Nanobody variants against a DinB family protein

The starting design was a nanobody set against helices and loops of its target, a DinB family protein from a Chloroflexota bacterium. All structures and changes in binding described here were predicted, not measured.

Target: MLLRWSRSRQHPWPALRRGSARLSSDISPTRRRPGPTAATEKDGDGVKTDGQNLIRFYDGWRLSNDRLAEMIGSLTREQLALKPAANLWPIWATTAHLAGMRVYWLCTILKEPGAEGTPFGDPAGEGWEDDLAHPRDSKELTSVLASTWQIVQECLERWTPEMLQEEFRREWDGNIQIHTRQSVLMRMITHDGYHCGEISQTLGIHGLKELDIWTGRARLSVASSLGSKA

Starting nanobody, numbered sequentially rather than by an antibody scheme: EVQLVESGGGLVQAGGSLRLSCAASGFTVSSFRMDWYRQAPGKQRVVVASINIRGDTRYSNSVKGRFTISRDNAKNTVYLQMNSLKPEDTAVYYCAARKKDYDGPNLYPYWGQGTQVTVSS

Folding the sequences together gives this model.
């Protein structure tokens, strides 16, 4: 660990205290009877029993997905082909794998709908992410990040805390594994973050701006009477 | 103890053919995704052909129609038949094996040591 490769940047994780950059789940309308907030509108008329679902608990995960998609969308095909080393995966392959895992865990293991709207639901074989002979471009990758995130979002909107401990069986390597919605959520969040870290490091090795999944995770206090004398 | 040993490389004239072999030990080739990579001088190592556990094959555009990947489960060996060779096919060719990993990181493939293919014009 040696380098200040990004220190000249102005986004040290804990030092950004300006702007409640997060489209934070935005204050629950119940608090302020003021006009509606984005929280009620992000469902686009989807009728929800908002107090019972999990979506707000995972706003940081949505931010990470959005920032990854934004970064991937800004890269050229040549930049997407960059690798951290000759024997490791390029950015495009890591991104495709990240998205495909969402479908495997949610749709194949937990039996949720939505795989058919993605390239990862191939019933005849290994999926689109396993085809390393065909590099994917930024449009293809942002499309699959969006379609797989839609599946995540719909699960979090349907699931309630009581559903988290239901057991699901997976046959793997001659054993029966037991998974739950809770354990799958933790796995998927960790997996997304793990690969975002690999992508960010690959970008940095090649002199490109790192992937920022941090800015805006915390709201800044609006009661800054001490910090603003104006 | 996973090992992959490539063989069959050599010098060949443009338009010629070679067949590469990748003998595997320590695992069963039909249980892994098997890839052929190549690395030309000064270039990145890239996949040119793949065969998955169900036997589906994939090819890069630069070799499709000229190269064929196959496997022989009884010999635990994967092949790359290379036809209509061109000077731009000159590279070190590597066999690689990947598990399907839905659980975790971007796992590193197992690699062979490589075999040189040189196509003279």
């Amino acid at each position: 660990m040696l380098l200040r490769w990004s220190r000249s940047r102005q986004h040290p994780w804990p030092a950004l205290r300006r702007g409640s950059a997060r489209l934070s789940s935005d204050i629950s309308p119940t608090r302020r009877r003021p006009g509606p907030t984005a929280a009620t509108e992000k469902d686009g008329d989807g009728v929800k029993t908002d107090g019972q679902n999990l979506i707000r608990f995972y706003d940081g995960w949505r931010l990470s997905n959005d920032r990854l998609a934004e970064m991937i969308g800004s890269l050229t095909r040549e930049q997407l082909a960059l690798k951290p080393a000759a024997n490791l995966w390029p950015i495009w392959a890591t991104t495709a794998h990240l998205a495909g895992m969402r479908v495997y865990w949610l749709c194949t293991i937990l039996k949720e709908p939505g795989a058919e709207g993605t390239p990862f639901g191939d019933p005849a074989g290994e999926g689109w992410e396993d085809d390393l002979a065909h590099p994917r471009d930024s449009k293809e990758l942002t499309s699959v990040l969006a379609s797989t995130w839609q599946i995540v979002q719909e699960c979090l909107e349907r699931w309630t805390p009581e559903m988290l401990q239901e057991e699901f069986r997976r046959e793997w390597d001659g054993n029966i594994q037991i998974h739950t919605r809770q354990s799958v959520l933790m796995r998927m969040i960790t997996h997304d973050g793990y690969h975002c870290g690999e992508i960010s490091q690959t970008l940095g090795i090649h002199g490109l701006k790192e992937l920022d999944i941090w800015t805006g995770r915390a709201r800044l206090s609006v009661a800054s009477s001490l910090g603003s004398k104006a | 103890e996973v090992q992959l040993v490539e063989s069959g490389g050599g010098l060949v004239q443009a338009g010629g053919s070679l067949r590469l072999s990748c003998a595997a030990s320590g695992f069963t080739v039909s249980s892994f995704r098997m890839d052929w990579y190549r690395q030309a001088p000064g270039k990145q190592r890239v996949v040119v052909a793949s065969i998955n556990i169900r036997g589906d094959t994939r090819y890069s555009n630069s070799v499709k129609g000229r190269f064929t990947i196959s496997r022989d489960n009884a010999k635990n060996t994967v092949y790359l038949q290379m036809n209509s060779l061109k000077p731009e096919d000159t590279a070190v060719y590597y066999c690689a094996a990947r598990k399907k990993d839905y659980d975790g990181p971007n796992l590193y493939p197992y690699w062979g040591q490589g075999t040189q293919v040189t196509v003279s014009s």

The binder's CDR3 loop lay along the target's helices, with Tyr102 against target Tyr104, Pro105 against target Tyr194, and Asp103 paired with target Arg170 and Arg187. Along an acidic target loop, binder Arg33 and Lys100 formed salt bridges to Asp130, and binder Arg58 to Asp131. Each trial edited the best design so far, called the parent.

Trial 1 swapped in Arg58Lys and Pro109Met, and the design ended up a weaker predicted binder. It could not be placed reliably on the target, so the fate of the bridge to target Asp131 was unknown, and neither edit could be blamed alone.

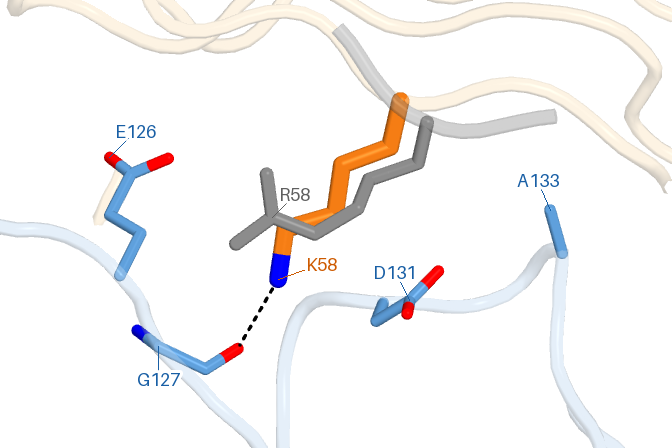
Arg58Lys near target Asp131 and Ala133, with the old side chain gray, the new one orange and target residues blue. In every panel, a dashed line is a polar contact in that particular model; the description keeps to bonds found in a majority of the models.

When trial 2 introduced Pro109Tyr, predicted binding declined. Proline had made no lasting contact, and the variant's placement was uncertain. Both replacements tried here may have removed a useful constraint on CDR3's shape.

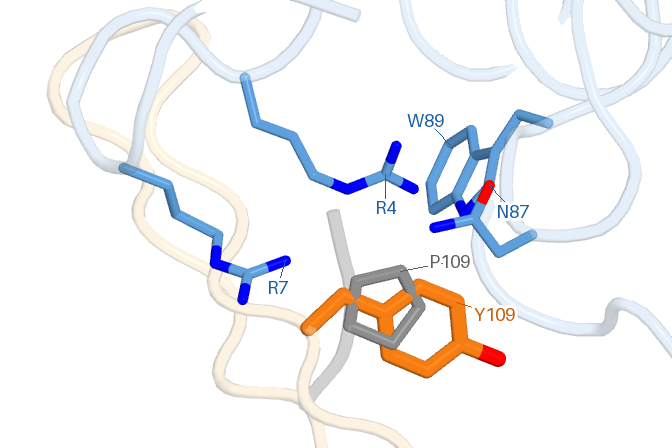
Pro109Tyr near target Asn87 and Trp89.

With Ser31Lys, Lys100Arg, Pro105Arg and Asn106Tyr in trial 3, the binder was expected to hold less tightly. No dependable arrangement emerged. Serine had been free, but the other replaced residues had engaged target Asp130, Tyr194, Trp89 and Thr94, leaving several possible causes.

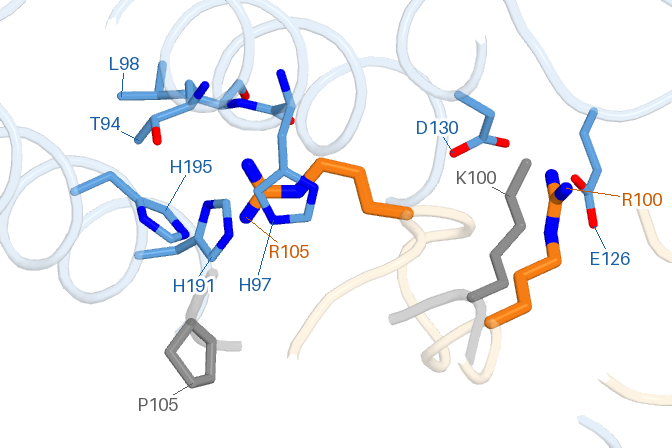
Lys100Arg and Pro105Arg laid onto the parent's pose, near target His97, Asp130 and His191.

Trial 4 swapped in Pro105Arg alone, giving a far weaker predicted binder. Again the complex was unresolved. A long, charged side chain probably suited the space beside target Tyr194 poorly, though why the previous combination suffered less was unclear.

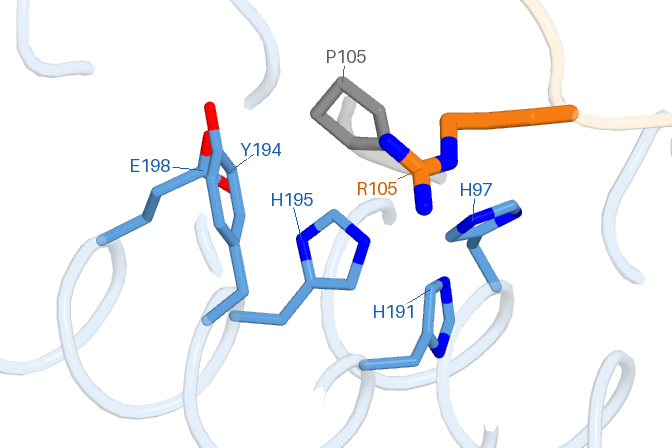
Pro105Arg laid onto the parent's pose, near target His191, Tyr194 and His195.

When trial 5 introduced Gly104His, predicted binding improved, and this variant became the parent. Glycine's backbone had hydrogen-bonded to target His191, whereas histidine found no stable partner. The binder shifted, however, bringing its Pro105 against target His191 and its Asp103 into a hydrogen bond with target Gln177, although its Arg33 lost a salt bridge. The benefit was perhaps indirect, since replacing glycine restricts a loop's flexibility.

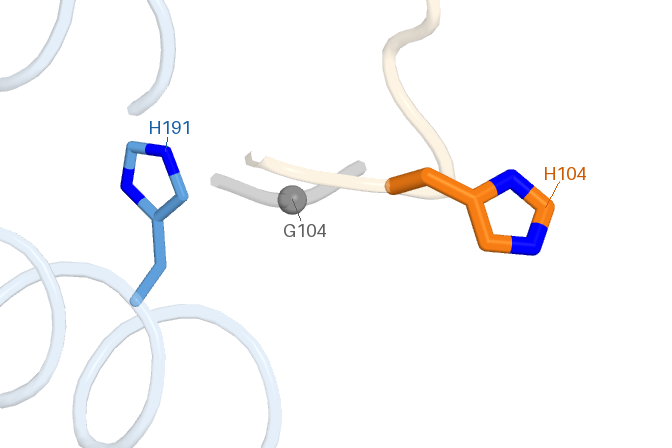
Gly104His beside target His191.

With Asn52Asp and Arg54Gln in trial 6, the modelled binder held less tightly. Asparagine had hydrogen-bonded to target Glu126, where aspartate now set like charges together. Glutamine also gave up the salt bridge that arginine made to target Asp122 in this parent. Both edits made CDR2 more negative, a likely mismatch with the acidic loop.

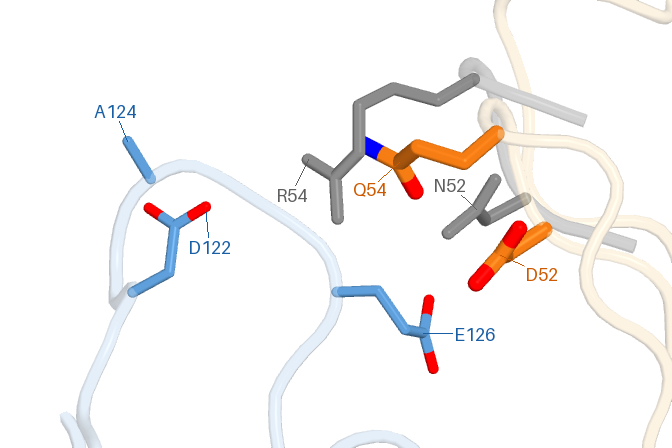
Asn52Asp and Arg54Gln near target Asp122, Ala124 and Glu126.

Trial 7 swapped in Arg54Phe and Lys100Arg, and predicted binding ended up weaker. Phenylalanine rested against target Ala124 and Gly125 but could not pair with Asp122. Binder Arg100 hydrogen-bonded to the target backbone at Gly125, abandoning lysine's bridges to Glu129 and Asp130. Lost charge pairing at either position could explain the decline.

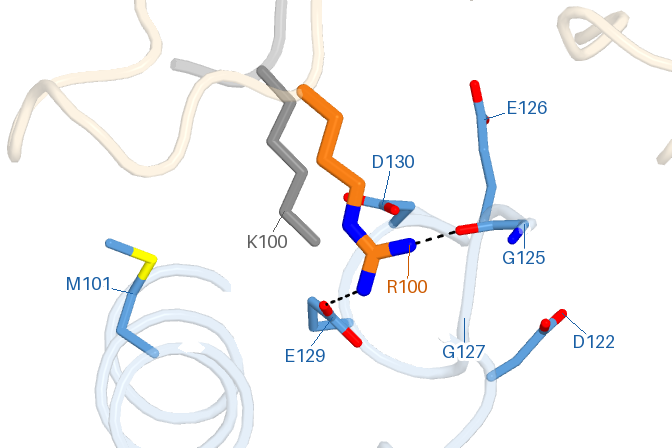
Lys100Arg near target Gly125, Glu129 and Asp130.

When trial 8 introduced Arg98Asn, computed binding fell sharply. Arginine had hydrogen-bonded to the backbone of target Asp130 and leaned on Leu132. Asparagine was probably too short to do the same, although no trustworthy structure was available to check.

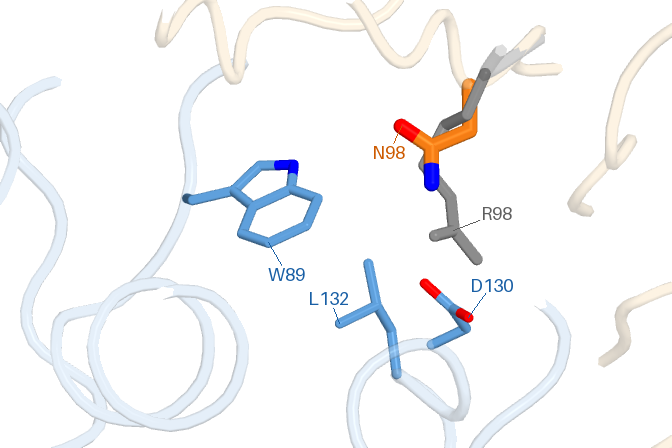
Arg98Asn laid onto the parent's pose, near target Trp89, Asp130 and Leu132.

With Tyr102Asp in trial 9, the binder was predicted to bind less tightly. The ring had nestled among target Met101, Tyr104, Trp105 and Trp172, while aspartate only grazed His97 as the binder shifted. A small charged group seemed a poor fit for this hydrophobic patch.

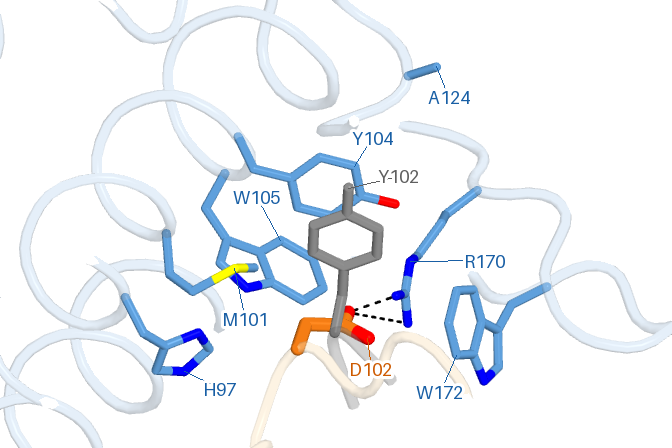
Tyr102Asp among target His97, Met101, Tyr104, Trp105 and Trp172.

Trial 10 swapped in Arg58Leu and Tyr102Phe, producing a stronger predicted binder and the new parent. Leucine kept arginine's contact with target Asp131, by then no longer a salt bridge, and also met Glu126. Phenylalanine stayed against target Met101, Tyr104 and Trp172 but left Trp105. The binder moved and shed other contacts, so the gain had no clear explanation and could not be assigned to either edit.

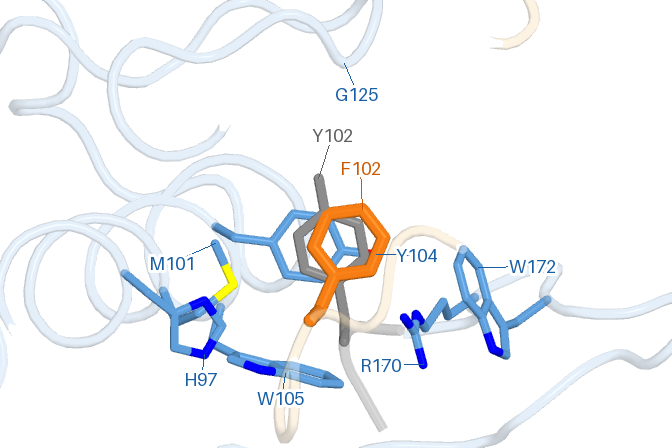
Tyr102Phe among target Met101, Tyr104, Trp105 and Trp172.

When trial 11 introduced Asn52Gly, Ile53Thr, Tyr59Asn and Phe102Tyr, predicted binding improved, and all four were carried forward. Glycine surrendered the hydrogen bond to target Glu126, but threonine, unlike isoleucine, bonded to that residue through both backbone and side chain. Binder position 59 kept its backbone bond to target His134, and the restored tyrosine kept phenylalanine's neighbors. A shift also brought binder Gln44 against target Lys83 and binder Ser60 against target Ala133. Threonine plausibly contributed, but was never tested alone.

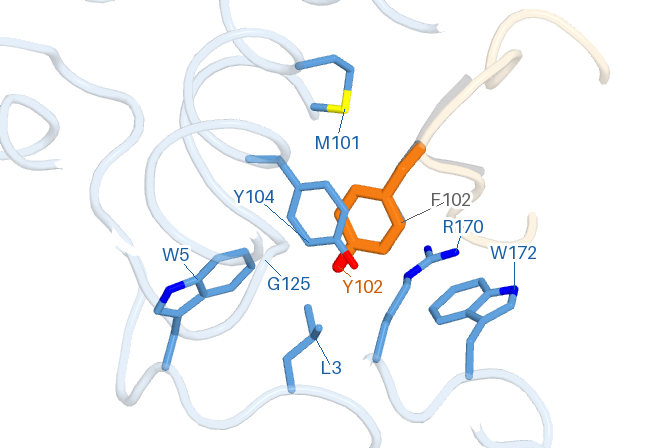
Phe102Tyr among target Met101, Tyr104 and Trp172.

With Leu58His and Lys100Arg in trial 12, the binder was expected to hold far less tightly. Histidine added a hydrogen bond to target Asp131. Arginine kept the bridges to target Glu129 and Asp130 but lost lysine's close fit against Gly125 and Asp130, along with its bond to the Gly125 backbone. These changes hardly explained so large a drop. Every variant containing Lys100Arg had fared worse, though always alongside other edits.

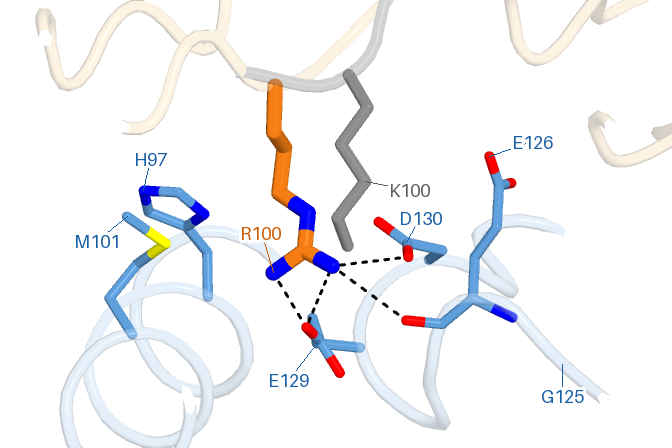
Lys100Arg near target His97, Gly125, Glu129 and Asp130.

Trial 13 swapped in Asp56Gly, and predicted binding ended up much like that of the parent, which was retained. Neither residue touched the target consistently, suggesting a tolerant position.

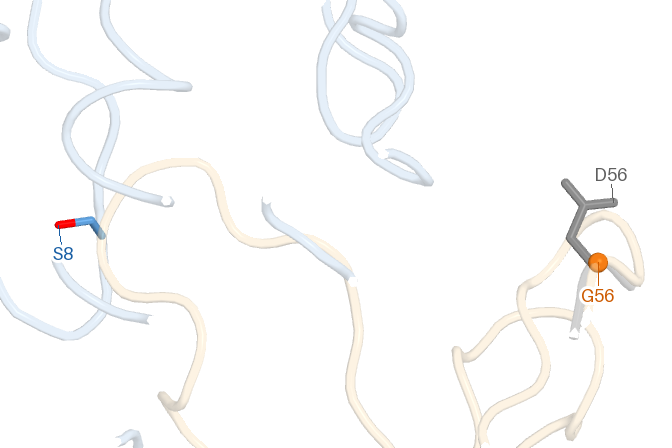
Asp56Gly with target Ser8.

When trial 14 introduced Asp56Ser, computed binding held steady, and the parent again stayed. The serine and binder Arg54 both engaged target Glu126, but binder Arg33 lost its bridge to that residue and Thr53 its close fit. The exchanges may have cancelled out.

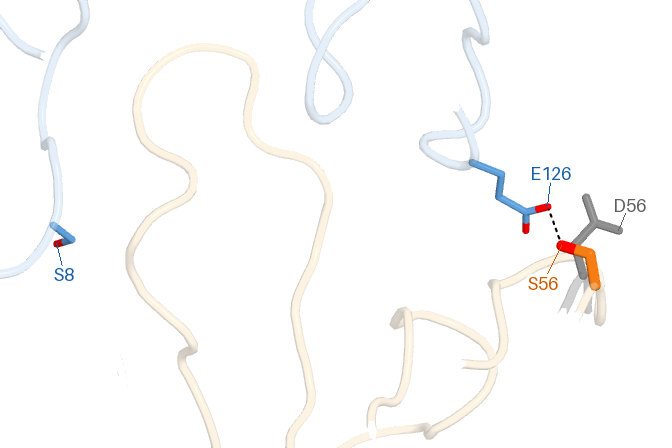
Asp56Ser with target Ser8 and Glu126.

With Thr53Ser, Asn59Tyr, Lys100Pro and Asn106Tyr in trial 15, the modelled binder held far less tightly. Serine let go of target Glu126, proline lost the bridges to target Glu129 and Asp130, and binder position 106 left target Trp89. Position 59 kept its backbone bond. Disengagement from the acidic loop probably mattered, though the edits could not be separated.

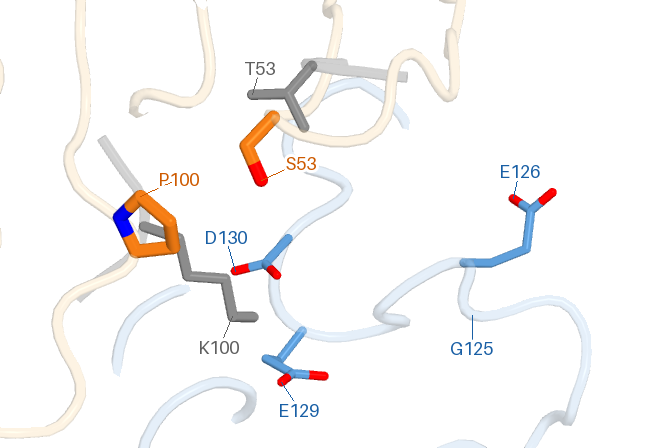
Lys100Pro and Thr53Ser near target Gly125, Glu126, Glu129 and Asp130.

Trial 16 swapped in Leu58Arg, His104Ser, Pro105Tyr and Tyr108Lys, leaving a weaker predicted binder. Arginine restored the bridge to target Asp131. However, binder position 104 lost its contact with target Tyr194, position 105 with Trp89 and His97, and position 108 with Leu132. The added charge pairing apparently did not repay the lost packing.

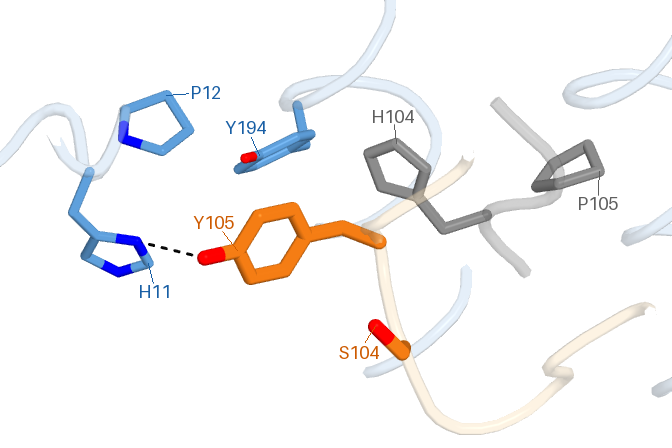
Pro105Tyr and His104Ser with target His11, Pro12 and Tyr194, the parent laid onto the new pose.

The best design overall came from trial 11. It differed from the start by Asn52Gly, Ile53Thr, Arg58Leu, Tyr59Asn and Gly104His, and was predicted to bind far better, with a confidently modelled interface.

Its sequence: EVQLVESGGGLVQAGGSLRLSCAASGFTVSSFRMDWYRQAPGKQRVVVASIGTRGDTLNSNSVKGRFTISRDNAKNTVYLQMNSLKPEDTAVYYCAARKKDYDHPNLYPYWGQGTQVTVSS

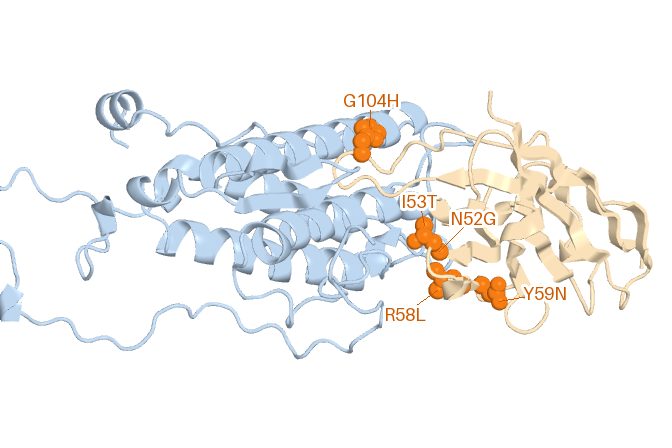
The final complex, with the target pale blue, the binder pale orange and side chains differing from the start as orange spheres.

The predictions favored a binder that met the target's acidic loop with positive charges and hydrogen-bond donors: lysine at 100 for target Glu129 and Asp130, arginine at 98 for the Asp130 backbone, and Arg33 and Thr53 for target Glu126. On the hydrophobic surfaces, they favored an aromatic ring at 102 against target Met101, Tyr104 and Trp172, histidine at 104 by target Tyr194, and proline at 105 by target Trp89 and His97. Binder Asp103 paired with target Arg187, while Asn106 and Tyr108 extended the packing. Leucine served at 58 without a salt bridge, position 59 bonded through its backbone, and position 56 tolerated small residues. The predictions argued against negative charge at 52 or 102, shortening Arg98, replacing Pro105 or Pro109, and combinations that replaced Arg54 or Lys100, even when arginine preserved the lysine's charge.